# Fitting a nanobody to UPF0102 protein DealDRAFT_1984

The surface this nanobody covers combines strands, helices and a short loop. The strands offer hydrophobic side chains and exposed backbone, with positive charges nearby, while a helix end and the loop that follows it offer more backbone for hydrogen bonding. The target is UPF0102 protein DealDRAFT_1984 from Bacillota, and the sequence here may be just one domain of it.

Target sequence: MKTLGQKGEELAVDHLRRAGYLILARNWRCERGEIDIVAKAGNILVFVEVKTRRSSRLGTPQEAVDFRKQEKLRHLAYRFINATGITAAEYRFDVAAVNAKNNTVTIIKNAF

Starting nanobody: EVQLVESGGGLVQAGGSLRLSCVASGITVSKAAIAWYRQPPGNERDWVATINRRETFYADSVKGRFTVSRDNAKNTLYLQMNSLEPEDTATYYCWDINSNIWGQGTLVTVSS

This is the structural model for those sequences.
Amino acid sequence: MKTLGQKGEELAVDHLRRAGYLILARNWRCERGEIDIVAKAGNILVFVEVKTRRSSRLGTPQEAVDFRKQEKLRHLAYRFINATGITAAEYRFDVAAVNAKNNTVTIIKNAF
Amino acid sequence: EVQLVESGGGLVQAGGSLRLSCVASGITVSKAAIAWYRQPPGNERDWVATINRRETFYADSVKGRFTVSRDNAKNTLYLQMNSLEPEDTATYYCWDINSNIWGQGTLVTVSS
């Protein structure tokens, strides 16, 4: 049986694919952490954080990425670029907000 | 000028194996970031795998069955596909991520 996080990530990947994102990597790890999804949207390299919830609450606080996590993700993105040699004209951080109760996904572009 | 040419597609029975090739020119595969994608008939392109200078990533649907490798002397990527299922039927493409160049594709048909 899939965990809530695994279900949420699969839903996010499916939504991103339909939205025209080209997936490059999932669960990219280094010693300092993990990036959930790396994709391209046109000529933009996009780092996507997946936030999954079970409740039907409005998602403002639950969908936000706190400042420490934002700093960590920026550092991880830099390490990804240097390690892989993948480049783009622009870089962006998106949040895929997943409601596991009704299987819906909202993409919050430029989340931070 | 980057050029990618896929080959090795064909008709195979479920449970069988095929190896696809992606011959590159204009780039050096040992330094490139290249993805395998597939497009099932009548559907969007799906991510299969990505290889870069350091590591290889796979979509969950193909983990354990598909392997990407390269032959640097021939400047060629391979996609070894084992335990093929009818759902693997698709045109398979290689994509050079940085130049945004796609190959013409090679058709794989898996019969039940």
């Amino acid at each position: 049986m899939k965990t809530l996080g695994q279900k949420g990530e699969e839903l996010a990947v499916d939504h991103l694919r339909r939205a025209g994102y080209l997936i490059l990597a999932r669960n990219w790890r280094c010693e300092r952490g993990e990036i959930d999804i790396v994709a391209k949207a046109g000529n933009i390299l996009v780092f996507v954080e997946v936030k999954t919830r079970r409740s039907s609450r409005l998602g403002t606080p639950q969908e936000a990425v706190d400042f420490r996590k934002q700093e960590k993700l920026r550092h991880l993105a830099y390490r990804f670029i240097n390690a892989t040699g993948i480049t783009a004209a622009e870089y962006r951080f998106d949040v895929a907000a997943v409601n596991a109760k009704n299987n819906t996904v909202t993409i919050i572009k430029n989340a931070f | 000028e980057v050029q990618l040419v896929e080959s090795g597609g064909g008709l195979v029975q479920a449970g069988g194996s095929l190896r696809l090739s992606c011959v590159a020119s204009g780039i050096t595969v040992s330094k490139a970031a290249i993805a395998w994608y597939r497009q099932p008939p009548g559907n969007e392109r799906d991510w299969v795998a990505t290889i870069n200078r350091r590591e290889t990533f796979y979509a969950d649907s193909v983990k354990g069955r598909f392997t990407v490798s390269r032959d640097n002397a021939k400047n060629t990527l391979y996609l070894q596909m084992n335990s093929l299922e009818p759902e693997d039927t698709a045109t398979y493409y290689c994509w050079d991520i940085n130049s945004n160049i796609w190959g013409q594709g090679t058709l794989v048909t898996v019969s039940s």

All structures and binding effects here are computed rather than measured, and they may be mistaken. Residues are numbered sequentially along each chain, not by an antibody scheme.

At the start, the nanobody's framework residues Tyr37 and Trp47 lie against the target's Leu22 to Arg26 stretch. CDR2 reaches the target's Trp28 and the helix end around Ala83, while CDR3 meets Leu22, Leu24, Lys40 and the Gly85 to Thr87 loop. Each design is built from, and compared with, the best one so far, called the parent.

## R54Y + F57M

In the binder's CDR2, Arg54 rests against the target's Ala83, and Phe57 against Ala25 and Trp28. Predicted affinity after R54Y + F57M stands far below the parent's. The complex cannot be modelled reliably, so there are no new contacts to read. Methionine may be a poor stand-in for a flat ring beside tryptophan, but either substitution could be responsible.

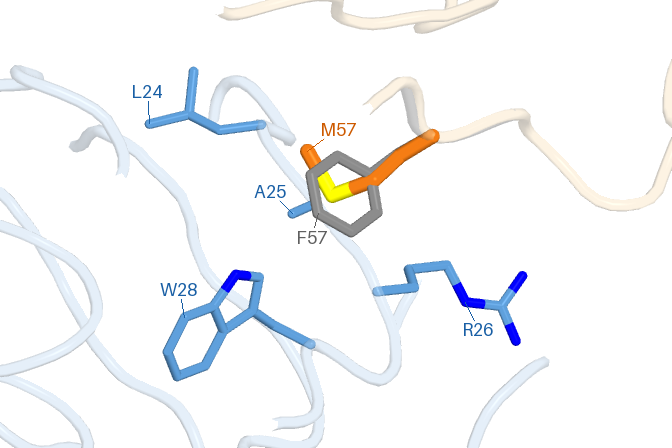
F57M, laid onto the parent's pose near Ala25 and Trp28, with the old side chain gray, the new one orange and target residues blue. In every panel, a dashed line is a polar contact in that particular model; the text counts only contacts that most of the models share.

## R54Y + F57Y

Tyrosine again replaces Arg54 beside the target's Ala83, while the Phe57 ring next to Trp28 gains only a hydroxyl. Adding this pair should make binding much weaker. No dependable binding mode emerges. Keeping position 57 aromatic is not enough here, which casts suspicion on the shared R54Y without isolating it.

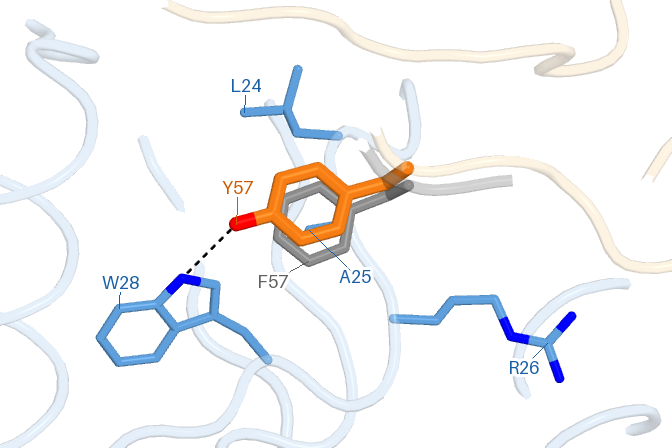
F57Y beside the target's Leu24, Ala25, Arg26 and Trp28.

## T50M + R54V

Thr50 in CDR2 hydrogen bonds to the backbone of the target's Leu24, and Arg54 contacts Ala83. The binder bearing T50M + R54V is predicted to underperform the parent by a wide margin, and its placement is uncertain. Methionine has no hydroxyl to offer the backbone and valine lacks arginine's reach, so both could contribute.

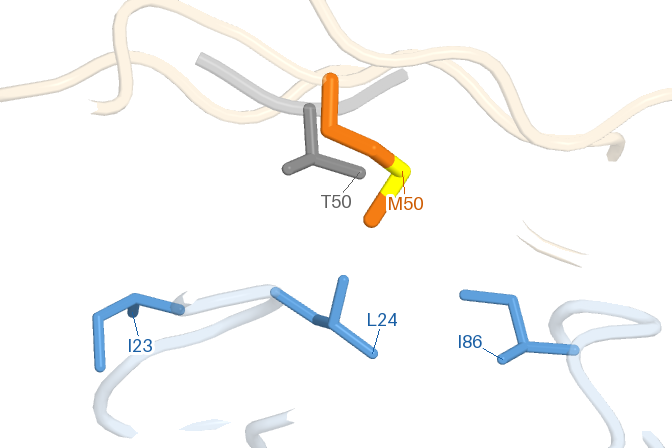
T50M with the target's Ile23, Leu24 and Ile86.

## A33Y + F57A

Ala33 in CDR1 sits against the target's Ile86, and Phe57 covers Ala25 and Trp28. The forecast for A33Y + F57A is a steep decline from the parent, with no trustworthy structure. A tyrosine may crowd the space by Ile86, while alanine probably leaves a gap beside Trp28.

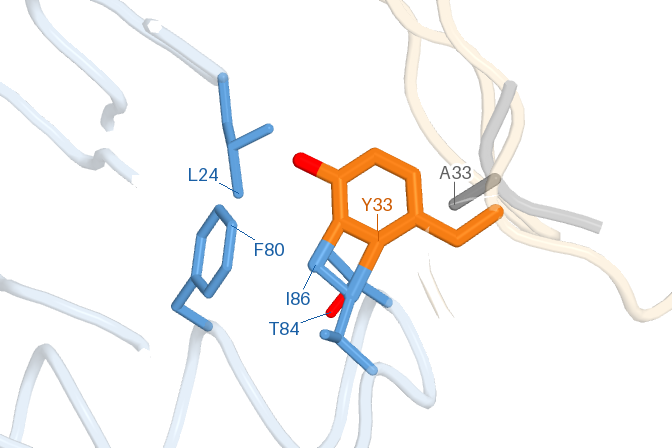
A33Y among the target's Leu24, Phe80, Thr84 and Ile86.

## R53Y

Arg53 in CDR2 hydrogen bonds to the backbone of the target's Asn82. Computed affinity after R53Y falls well short of the parent's. The binder's position is unresolved, but a lone substitution makes the cause clear. Helix ends expose carbonyl oxygens that suit a flexible, positively charged donor, and tyrosine probably cannot serve them as arginine does.

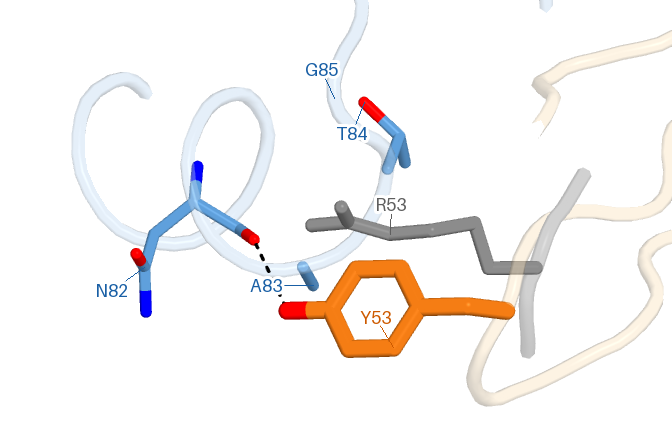
R53Y near the target's Asn82, Ala83, Thr84 and Gly85.

## R53Y + W95L

This design replaces Arg53, the partner of the target's Asn82, along with Trp95 in CDR3, which lies across Leu22, Leu24 and Lys40. Together they should weaken binding greatly. Again no reliable complex appears. Since R53Y alone gives a large drop, we learn little about leucine at 95.

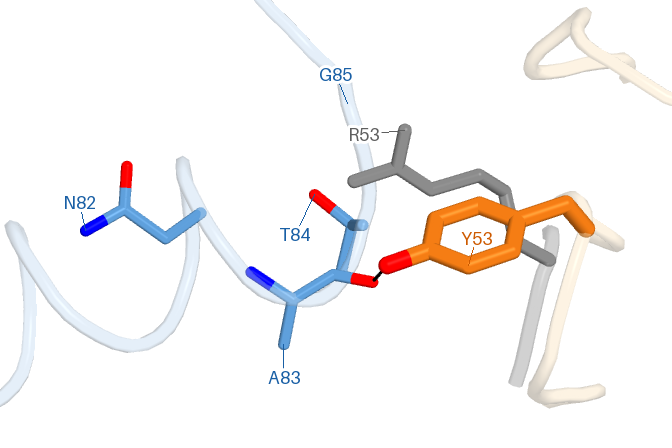
R53Y from this pair, beside the target's Asn82 to Gly85.

## R54A + N98T

Arg54 touches the target's Ala83, and Asn98 in CDR3 hydrogen bonds to the backbone of Gly85 and Thr87. The binder carrying R54A + N98T is expected to do far worse than the parent. Its docking is unclear. Threonine may be unable to bridge the loop as an amide can, though trimming Arg54 may matter too.

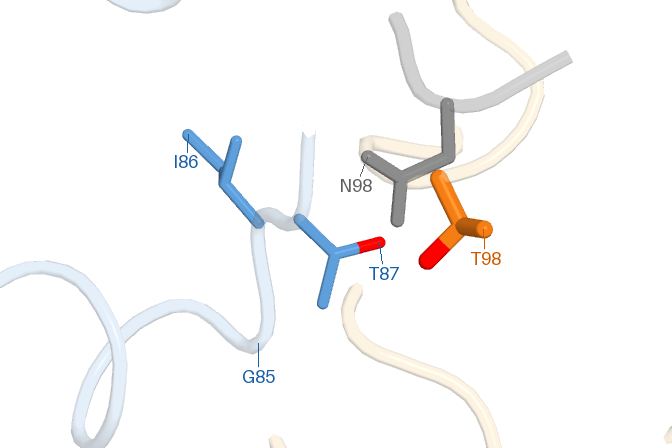
N98T against the target's Gly85, Ile86 and Thr87.

## F57Y + I97W

Phe57 meets the target's Ala25 and Trp28. Ile97 in CDR3 nestles against Leu24 and Ile86, and its backbone hydrogen bonds to Lys40. The prediction for F57Y + I97W is a decline from the parent.

The binder adopts a different pose. Tyr57 now lies on the target's Thr84 and Gly85, while Trp97 keeps the backbone bond and contacts Lys40, Leu45, Ile86 and Ala88. The large indole may not fit isoleucine's place by Leu24, although the shift cannot be assigned to either substitution.

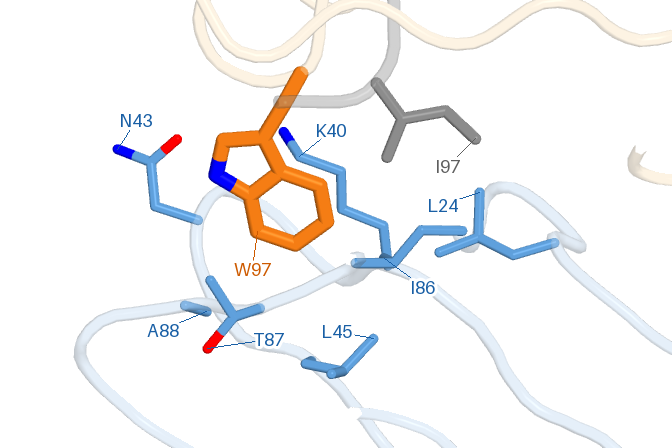
I97W with target residues including Leu24, Lys40, Leu45, Ile86 and Ala88.

## W95D

Trp95 spans the target's Leu22, Leu24 and Lys40. Modelled affinity after W95D sits far beneath the parent's, and no convincing arrangement is found. Aspartate could in principle pair with the lysine, but it likely strips cover from the leucines and puts a charge against a greasy patch.

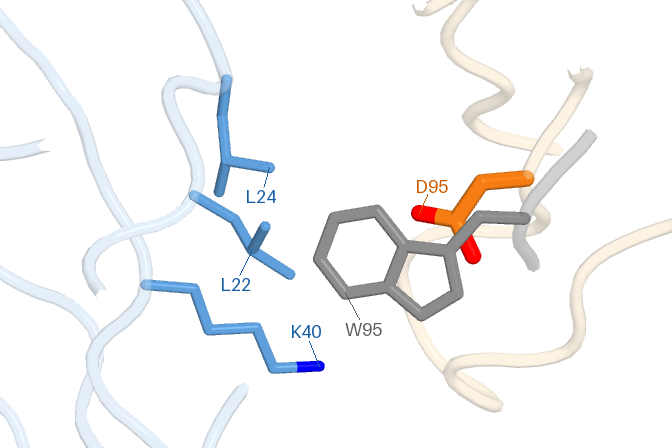
W95D facing the target's Leu22, Leu24 and Lys40.

## F57I + I97T

Phe57 lies by the target's Ala25 and Trp28, and Ile97 by Leu24 and Ile86. Introducing F57I + I97T should loosen binding considerably. The modelled complex is too uncertain to interpret. Losing a ring at one site and adding polarity at the other plausibly erodes hydrophobic packing at both.

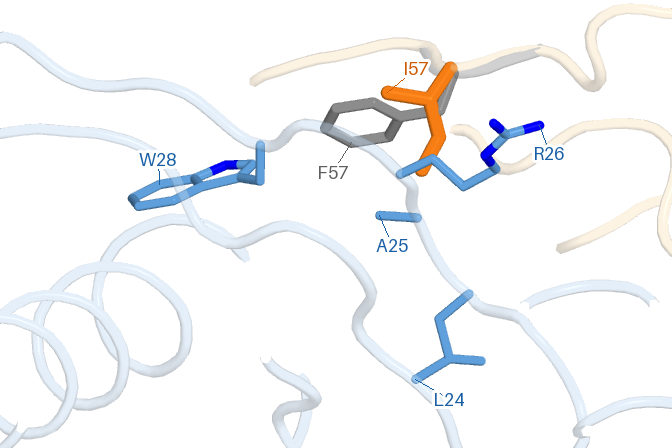
F57I, laid onto the parent's pose beside the target's Ala25 and Trp28.

## A33P + T56I

Ala33 touches the target's Ile86, while Thr56 in CDR2 has no consistent target partner. The binder bearing A33P + T56I is predicted to outperform the parent, and it becomes the new parent.

Pro33 still meets Ile86, and Ile56 stays clear of the target. Proline may stiffen CDR1 while supplying a compact nonpolar surface, and isoleucine may favor an extended CDR2 backbone. The credit belongs to the pair.

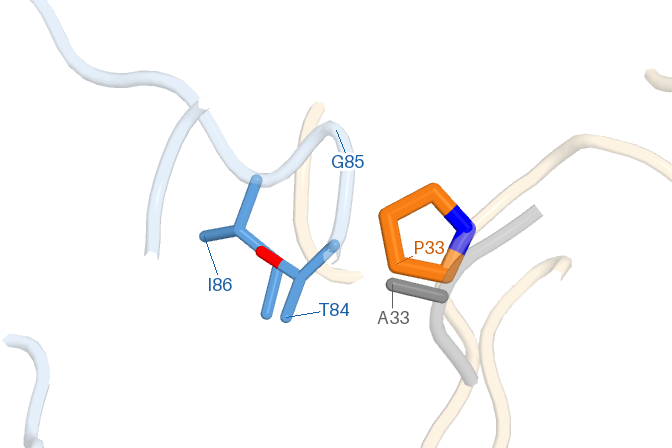
A33P next to the target's Thr84, Gly85 and Ile86.

## R53G + I97V

In this parent, Arg53 only grazes the target's Ala83. Ile97 contacts Leu24, Lys40 and Ile86 and makes its backbone bond to Lys40. The computed verdict on R53G + I97V is a sharp decline.

Gly53 has no lasting target contact, and neighboring Arg54 lets go of Ala83. Val97 keeps the backbone bond, Leu24 and Ile86, but loses the packing against Lys40. Glycine may loosen the CDR2 tip while valine thins the CDR3 contact.

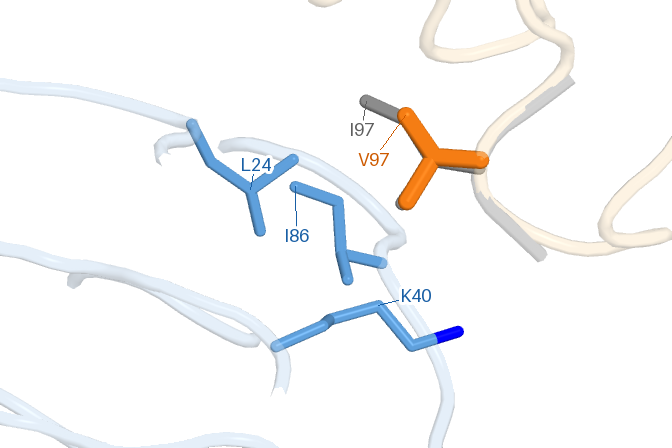
I97V with the target's Leu24, Lys40 and Ile86.

## R54G

Arg54 leans on the target's Ala83. Predicted affinity after R54G stands below the parent's. Gly54 no longer holds the target, suggesting that arginine's long side chain contributes at the helix end, or that glycine makes the turn too flexible.

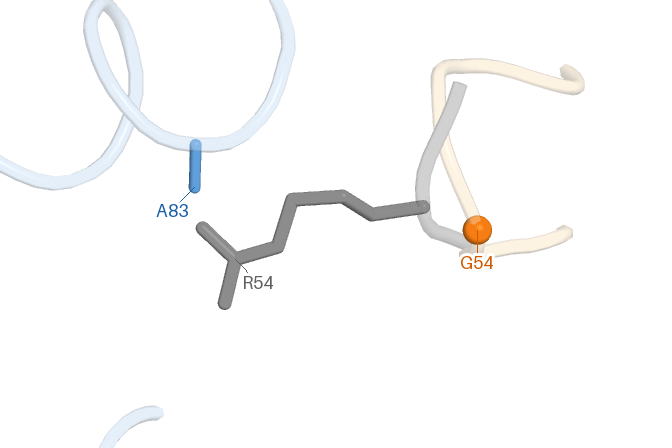
R54G beside the target's Ala83.

## P33G + W95L

Pro33 rests on the target's Ile86, and Trp95 on Leu22, Leu24 and Lys40. Making both substitutions should leave binding much weaker.

Gly33 just brushes Ile86, Leu95 scarcely reaches Leu22, and the binder's Ile97 loses its packing on Lys40. Elsewhere, Arg53 gains a bond to the target's Ala83 backbone and contact with Thr84, and Asn100 bonds to Lys40. These additions apparently cannot repay the lost nonpolar packing.

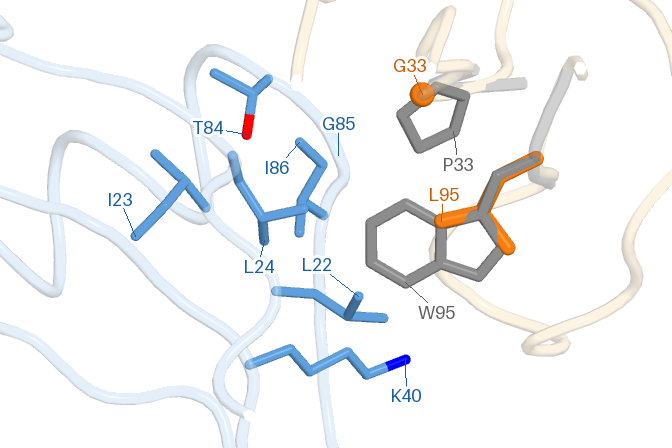
W95L and P33G with target residues including Leu22, Leu24, Lys40 and Ile86.

## I34L

Ile34 in CDR1 makes no sustained contact with the target. The binder carrying I34L is expected to do better than the parent, and the substitution is carried forward. Leu34 stays off the target too, so contacts do not explain the gain. This position usually points into a nanobody's core, where leucine might subtly reposition the loops.

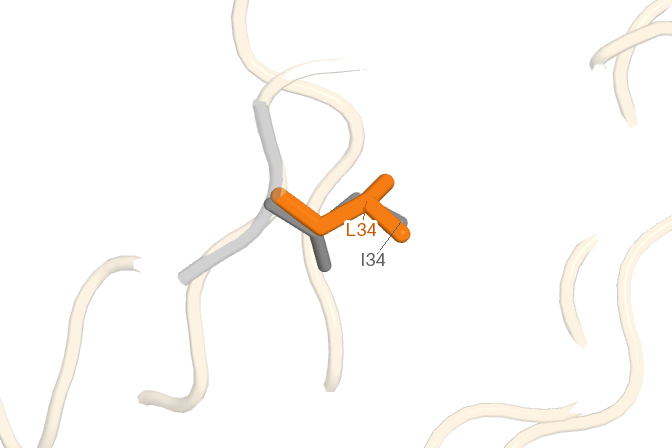
I34L, with no target residue close enough to be drawn.

## N52G + S99R

Asn52 in CDR2 lies against the target's Thr84, while Ser99 in CDR3 has no regular partner. The outlook for N52G + S99R is a predicted improvement over the parent, and both are kept.

Gly52 only skims Ala83 and Thr84, and Arg99 does not engage the target. Their surroundings change, however: Arg53 now lies against the target's Thr84 and forms a backbone-to-backbone hydrogen bond with it, and Arg54 bonds likewise with Ala83. Removing the side chain at 52 may let CDR2 settle closer to the helix end, though S99R could also contribute.

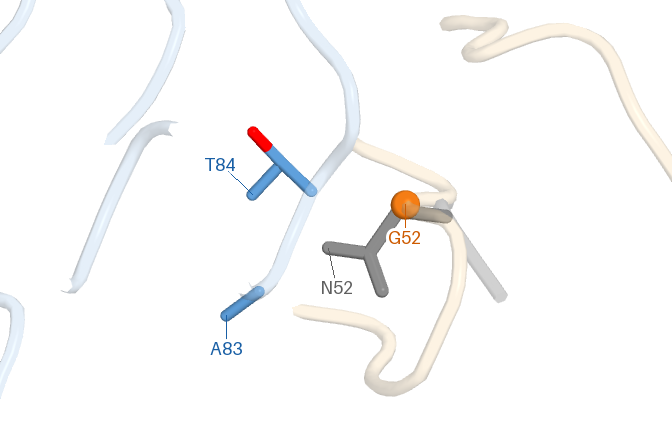
N52G near the target's Ala83 and Thr84.

## F57K + I97F

Phe57 now sits among the target's Trp28, Phe80 and Thr84. Ile97 contacts Leu24, Lys40 and Ile86 and retains its backbone bond. Computed affinity after F57K + I97F lands far below the parent's, without a credible bound structure. Lysine may fit poorly in the largely nonpolar niche, and phenylalanine may be too bulky at 97.

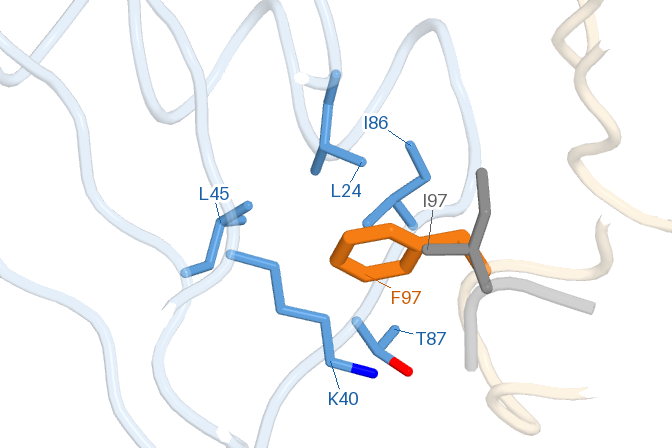
I97F among the target's Leu24, Lys40, Leu45, Ile86 and Thr87.

## The resulting nanobody

The best design carries A33P + I34L + N52G + T56I + S99R. Its interface is modelled with confidence, and its predicted binding is far better than that of the starting nanobody.

Final sequence: EVQLVESGGGLVQAGGSLRLSCVASGITVSKAPLAWYRQPPGNERDWVATIGRREIFYADSVKGRFTVSRDNAKNTLYLQMNSLEPEDTATYYCWDINRNIWGQGTLVTVSS

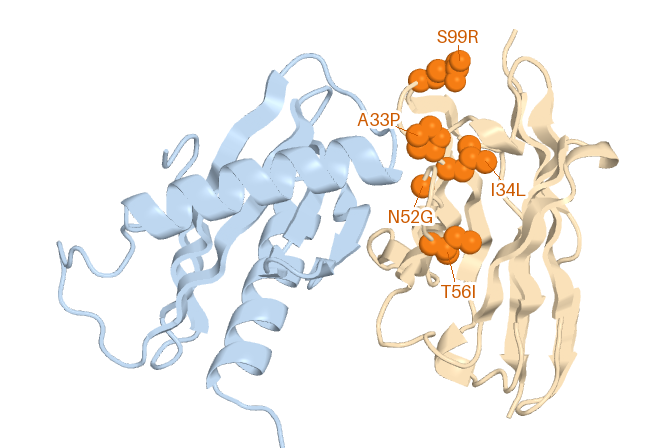
The final complex, with the target pale blue, the binder pale orange and side chains that differ from the start as orange spheres.

## What this target wants

The predictions favor broad hydrophobic cover on the strands. The binder's Trp95 spans the target's Leu22, Leu24 and Lys40, and a medium-sized Ile97 fits against Leu24, Lys40 and Ile86. Phe57 supplies a ring beside Trp28 and Phe80, and compact Pro33 meets Gly85 and Ile86. Framework residues Tyr37, Trp47 and Trp102 add further cover and Asp46 pairs with the target's Arg17, though none of these is varied here.

They also favor hydrogen-bond partners for exposed target backbone: the binder's Thr50 for Leu24, Asn98 for Gly85 and Thr87, and Arg53 and Arg54 for the Asn82 to Thr84 helix end. Glycine at 52, introduced alongside Arg99, appears to make room for that last fit.

The clearest things to avoid are aspartate at 95, tyrosine at 53 and glycine at 54, each unfavorable on its own. Every replacement of Phe57 or Ile97 also loses ground, but always in a pair, so that evidence is weaker. The predicted gains come from keeping these anchors and adjusting the residues around them, including some with no steady contact with the target.